Designing a nanobody against a DUF4160 domain-containing protein

The starting design is this nanobody (VHH): EVQLVESGGGLVKPGGSLRLSCAASGFTLSNYVNAWFRQAPGKEREFVSAITTRGITLYVDSVKGRFTISRDNAKNSLYLQMNSLRAEDTAVYYCAAYDPRYPDSEEHEYWGQGTLVTVSS

Its target is a DUF4160 domain-containing protein, or possibly one domain of it: MPTVFRADGFRFFFYSNEGDPREPVHIHVMKGDGEAKFWLHPVSVARSSGFDARTQRRLAVLVAENASVIEKAWHDHFRD

A model of the two together, with the target as the first chain:
Amino acid sequence: MPTVFRADGFRFFFYSNEGDPREPVHIHVMKGDGEAKFWLHPVSVARSSGFDARTQRRLAVLVAENASVIEKAWHDHFRD
Amino acid sequence: EVQLVESGGGLVKPGGSLRLSCAASGFTLSNYVNAWFRQAPGKEREFVSAITTRGITLYVDSVKGRFTISRDNAKNSLYLQMNSLRAEDTAVYYCAAYDPRYPDSEEHEYWGQGTLVTVSS
Repeated sequence: MPTVFRADGFRFFFYSNEGDPREPVHIHVMKGDGEAKFWLHPVSVARSSGFDARTQRRLAVLVAENASVIEKAWHDHFRD
Repeated sequence: EVQLVESGGGLVKPGGSLRLSCAASGFTLSNYVNAWFRQAPGKEREFVSAITTRGITLYVDSVKGRFTISRDNAKNSLYLQMNSLRAEDTAVYYCAAYDPRYPDSEEHEYWGQGTLVTVSS
């Protein structure tokens, strides 16, 4: 589960086995017991558990602001 | 005084459309991250959509492709175009703005009082 970056105590990462079959580019985030998944095209909350609505908004904004870093890391990791 | 006022809610049949508006006064919306939230009866508030200070739009997956957030800076107003409405979209919709320099501060976050959307046969 390679970490792509950290922000505000959240860890943004990929699962190593994702991308076969190839899903659209996405990222997972965790902090404590909370976990969420975000699509990148467009940025959207795919699912969230343990995060309230304000946190989901904040995480979606962080994904949007870091989209270039996430997409580069995705393609580097999954050889897209 | 800082104020956000939502409008445009109402009763609509499934498959219909509504456009919500949120007029801001006392501050400039485009300096803030602007968002729509909703709360159905008996449920926790949920995130619907946001637009960043740079104009990047984002959505929860359940509304993606049906809802469109937009901002008109000249009118200092935020909009939510809601198409293909479903019964599950029934909720009070809230406009909110937060200062991205203070992401955890409730003191730097503003909320409207909400507008009711009812999707029913």

All structures and binding effects described here are computed, not measured. Residues are numbered sequentially along each chain, without an antibody numbering scheme.

The nanobody sits against a target helix and a neighboring strand, using its framework as well as its CDR loops. Framework residues Phe37, Phe47 and Trp111 rest on the helix, while CDR3 residues Asp104 and Glu109 form salt bridges with its arginines. In CDR2, Thr52 and Leu58 together cover target Val43, Ala60 and Val61. Binder Tyr59 and Asp61 make backbone hydrogen bonds along the strand. This design is the first running best.

Mutant 1. D104P, in CDR3, is strongly disfavored by the calculation. Binder Asp104 forms a salt bridge with target Arg58, and with proline there the nanobody has no reliable modelled position on the target. Proline both removes the charge and restricts the backbone, so either effect could be responsible.

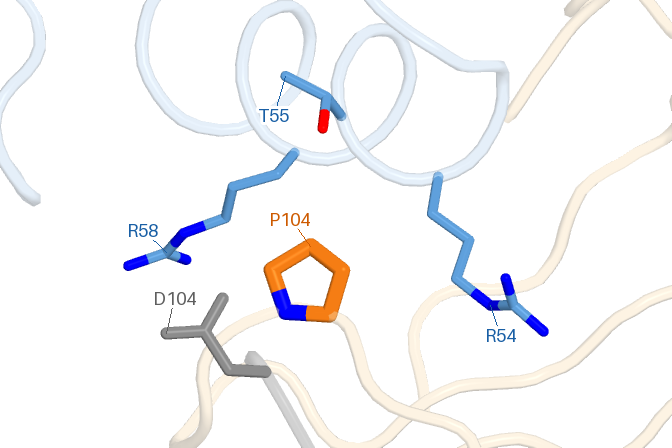
D104P near target Arg54, Thr55 and Arg58, with the old side chain in gray, the new one in orange and target residues in blue. The close-ups each come from a single predicted structure, whose polar contacts are dashed; some don't hold up in repeat predictions, and the text doesn't count them.

Mutant 2. With D104S, predicted affinity decreases sharply, and the bound arrangement is again uncertain. Serine is small and polar and lacks proline's backbone restriction, but it cannot form a salt bridge with target Arg58. The missing negative charge is the likeliest cause common to both mutants.

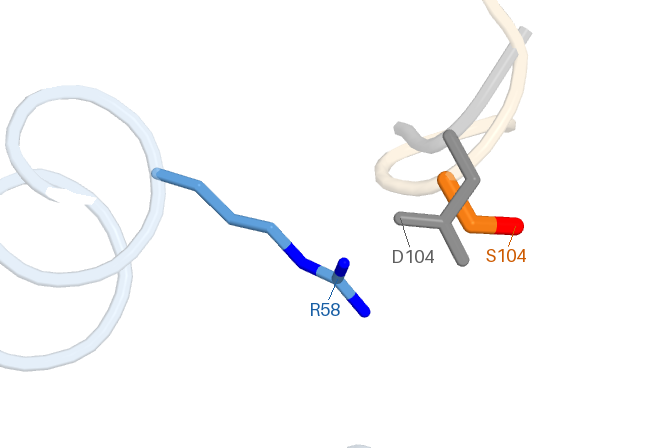
D104S, overlaid on the earlier design's pose, beside target Arg58.

Mutant 3. E109D, also in CDR3, sends computed binding far down. Binder Glu109 packs against target Arg54 and forms salt bridges with both Arg54 and Arg57, whereas aspartate yields no dependable complex. It keeps the charge but is one methylene group shorter, which suggests that reach matters here.

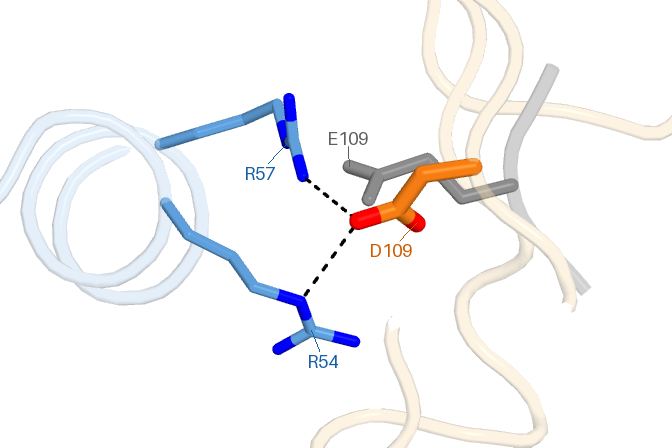
E109D with target Arg54 and Arg57.

Mutant 4. T57H and Y59F are made together in CDR2, and predicted binding is improved. Binder residue 57 only grazes target Val43, before and after. Binder Phe59 keeps the backbone hydrogen bond to target Val45 but loses the one to Val43. Elsewhere, binder Ile56 gains contact with target Ala64, and binder Phe47 loses contact with target Ala60. The loop may be settling differently, but neither change can be credited alone. Both enter the running best.

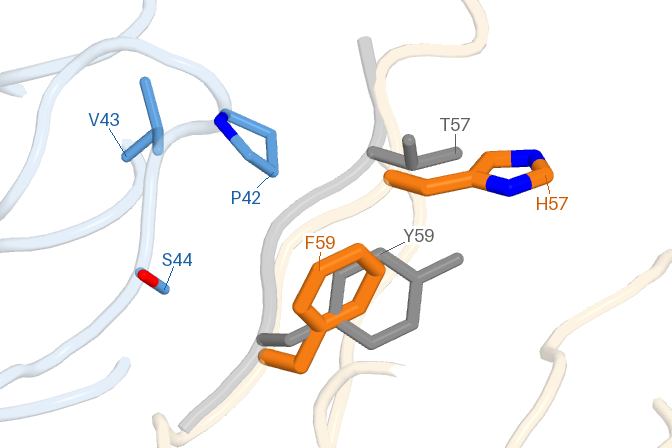
T57H and Y59F near target Pro42, Val43 and Ser44.

Mutant 5. Combining A35R in CDR1 with D104V greatly reduces predicted binding. Binder Ala35 lies against target Arg57, so arginine would put a bulky positive group beside another, while valine at 104 gives up the salt bridge to target Arg58. No convincing pose emerges. Since the other replacements of Asp104 are damaging alone, the share due to A35R is unknown.

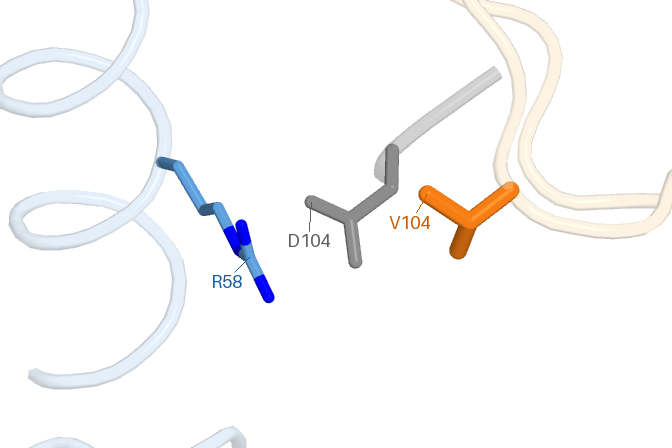
D104V, overlaid on the earlier design's pose, with target Arg58.

Mutant 6. Computed binding goes up with L58V in CDR2. Binder Leu58 touches target Val43, Ala60 and Val61, and valine keeps only the first two. However, binder Phe47 gains packing with target Gln56 and Ala60, and binder Phe59 recovers the backbone bond to target Val43. A shorter hydrophobic side chain may let these neighbors fit more closely. L58V is carried forward.

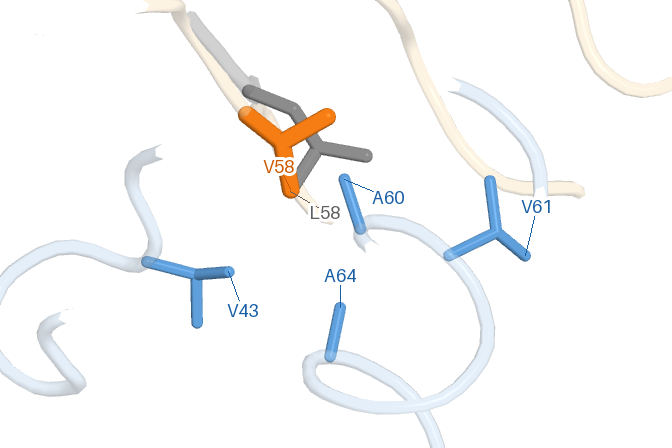
L58V among target Val43, Ala60, Val61 and Ala64.

Mutant 7. V33W, in CDR1, brings a large decrease in predicted affinity. Both side chains touch target Val61, and binder Asp104 gains a backbone hydrogen bond to target Arg54. Yet binder Ala35, Phe37 and Pro103 lose their packing against target Arg57, Arg54 and Arg58, respectively. The large indole ring probably props the nanobody away from the helix. Val33 stays.

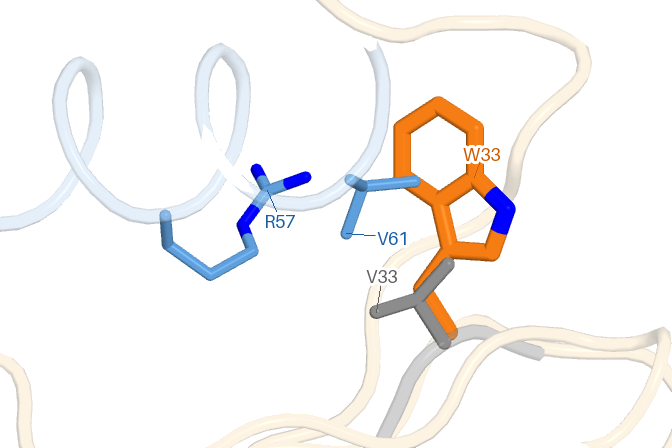
V33W beside target Arg57 and Val61.

Mutant 8. The calculation heavily disfavors A35D with V58Y. In the running best, binder Ala35 meets target Arg57, and binder Val58 meets target Val43 and Ala60. The mutant cannot be placed with confidence. Aspartate might attract the arginine but could be costly to bury, and tyrosine may be too large for its hydrophobic patch. Their effects cannot be separated.

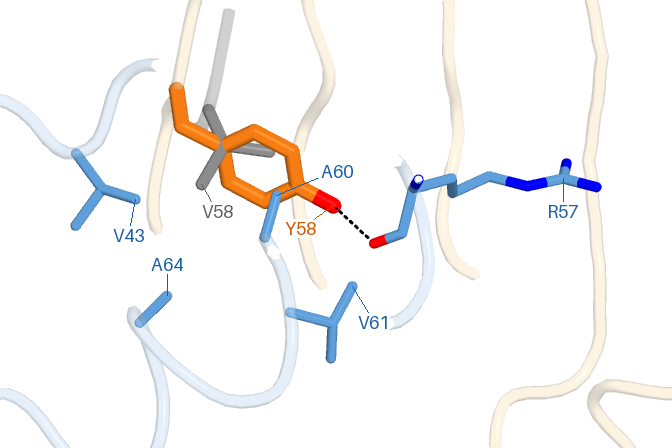
V58Y with target Val43, Arg57, Ala60, Val61 and Ala64.

Mutant 9. R54K, in the binder's CDR2, leaves predicted binding essentially unchanged. The binder's own Arg54 packs against target Glu65 and forms a salt bridge with it, while lysine makes no lasting target contact. That bridge therefore seems to contribute little. The running best keeps arginine.

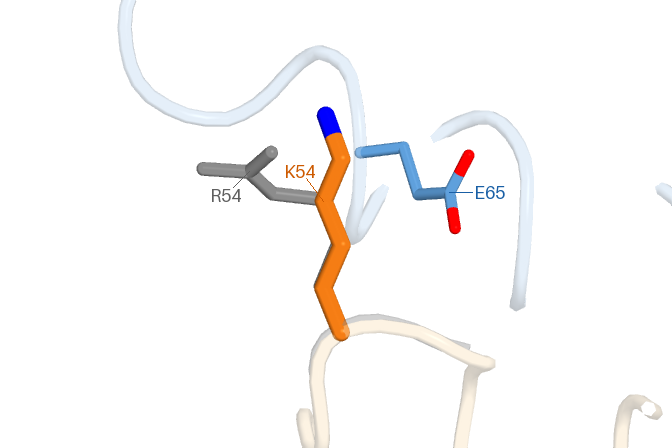
The binder's R54K change with target Glu65.

Mutant 10. H57L makes no appreciable difference to computed binding. Like histidine, leucine at this CDR2 position merely brushes target Val43, so a more hydrophobic side chain presumably finds little surface to bury. His57 is retained.

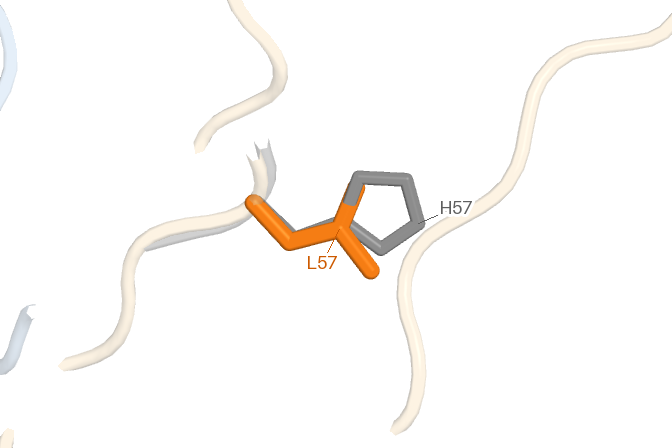
H57L, with no target residue close enough to be drawn.

Mutant 11. Predicted binding is much reduced by T52K in CDR2. Binder Thr52 rests on Val61 of the target helix, and lysine leaves the complex without a well-defined arrangement. A long, charged side chain is probably a poor substitute for a compact one against this nonpolar surface.

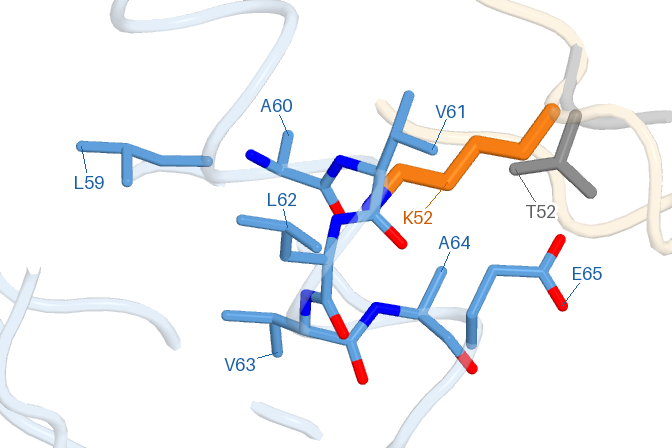
T52K, overlaid on the earlier design's pose, alongside target residues Leu59 through Glu65.

Mutant 12. With Y98E in CDR3, predicted affinity stays about level. Glutamate preserves tyrosine's packing against target Arg57 and adds a salt bridge to it. The cost of stripping water from the carboxylate may offset that attraction, especially as binder Glu109 already pairs with this arginine. The change is not kept.

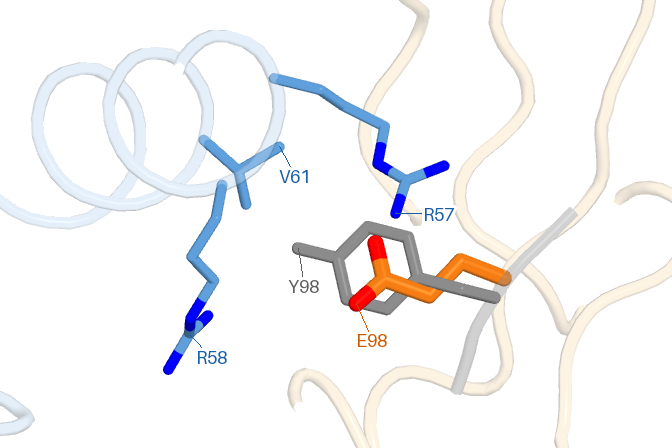
Y98E near target Arg57, Arg58 and Val61.

Mutant 13. T52Y is strongly disfavored by the calculation. Threonine's fit against target Val61 gives way to a complex with no trustworthy pose. Tyrosine is neutral yet fares as poorly as lysine, which points to size as the shared problem at binder position 52.

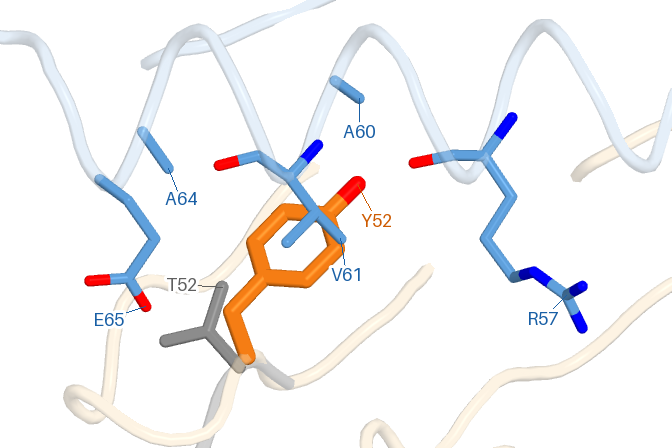
T52Y, overlaid on the earlier design's pose, with target Arg57, Ala60, Val61, Ala64 and Glu65.

Mutant 14. Computed binding goes down steeply with E109W. Tryptophan cannot reproduce the salt bridges from binder Glu109 to target Arg54 and Arg57, and the nanobody's placement becomes unreliable. Together with E109D, this suggests that the position needs both a negative charge and glutamate's length.

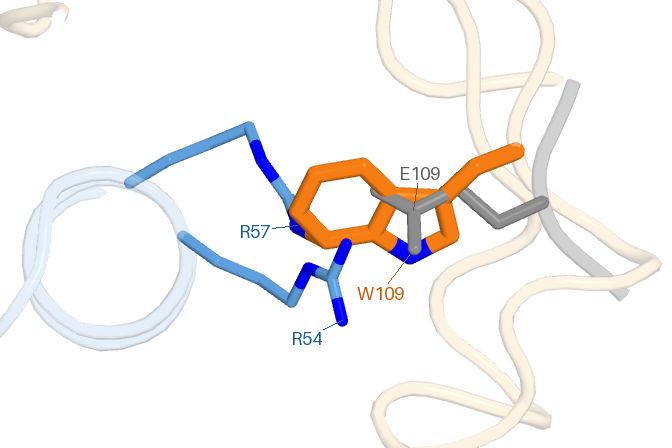
E109W beside target Arg54 and Arg57.

Mutant 15. Predicted affinity increases with Y98Q. Glutamine lies against target Arg57 just as tyrosine does, so the contacts alone do not explain the gain. Perhaps a slimmer side chain fits better than the ring, while the neutral amide avoids the cost of burying glutamate's charge. Y98Q joins the running best.

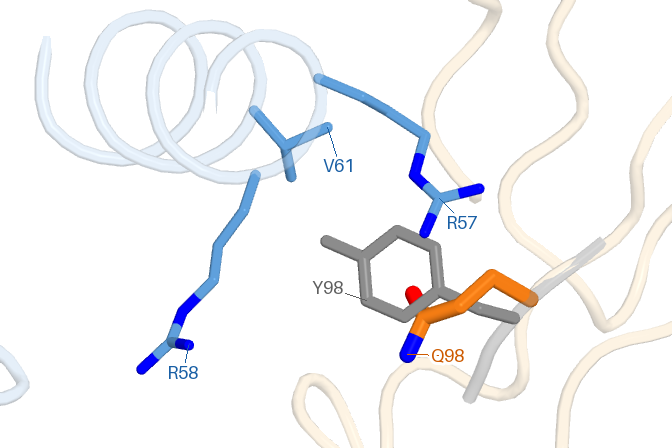
Y98Q with target Arg57, Arg58 and Val61.

Mutant 16. S105Y, in CDR3, is neither clearly favored nor disfavored by the calculation. Serine and tyrosine each make only glancing contact with target Arg54, so the added ring appears to stay mostly outside the interface. Ser105 remains.

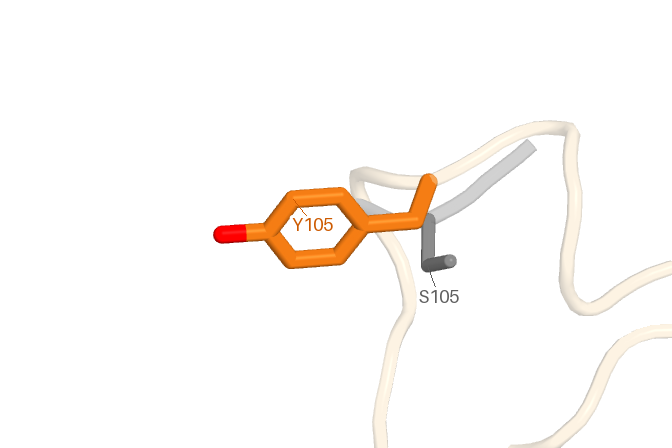
S105Y, with no target residue near enough to be shown.

The best design overall is mutant 15, which carries T57H, L58V, Y59F and Y98Q. Its predicted binding is greatly improved over the start, and its interface is modelled with confidence.

Its sequence is: EVQLVESGGGLVKPGGSLRLSCAASGFTLSNYVNAWFRQAPGKEREFVSAITTRGIHVFVDSVKGRFTISRDNAKNSLYLQMNSLRAEDTAVYYCAAQDPRYPDSEEHEYWGQGTLVTVSS

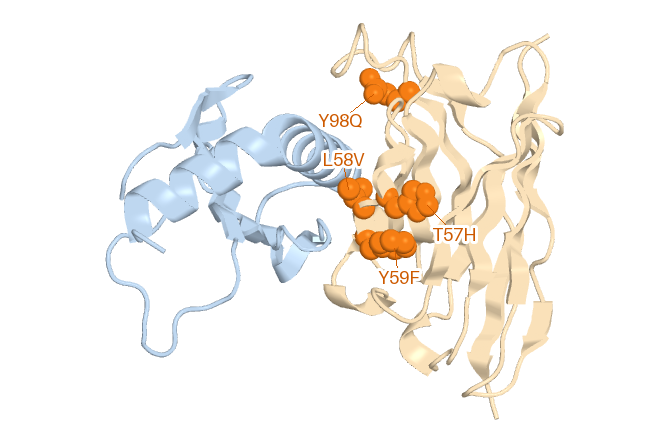
The final complex, with the target in pale blue, the binder in pale orange and side chains that differ from the start as orange spheres.

Against this target, the predictions favor well-placed acidic residues facing the helix's arginines: binder Asp104 for target Arg58, and the longer binder Glu109 for target Arg54 and Arg57. Every tested replacement of either is strongly disfavored. Not every salt bridge pays, however, and at binder position 98 neutral glutamine is preferred to both glutamate and tyrosine.

Around these charges, the best model packs binder Phe37, Phe47 and Trp111 against the helix, while binder Phe59 and Asp61 hydrogen-bond to the backbone of target Val45 and binder Lys64 meets target Pro42 and Ser44. The framework residues among these are never varied, so their importance is inferred from contacts alone.

Facing target Val43, Ala60 and Val61, the predictions favor compact binder side chains: Val33, Thr52 and Val58. They argue against bulk at positions 33 and 52 and, less certainly because those changes come only in pairs, against tyrosine at 58 or a charged residue in place of Ala35.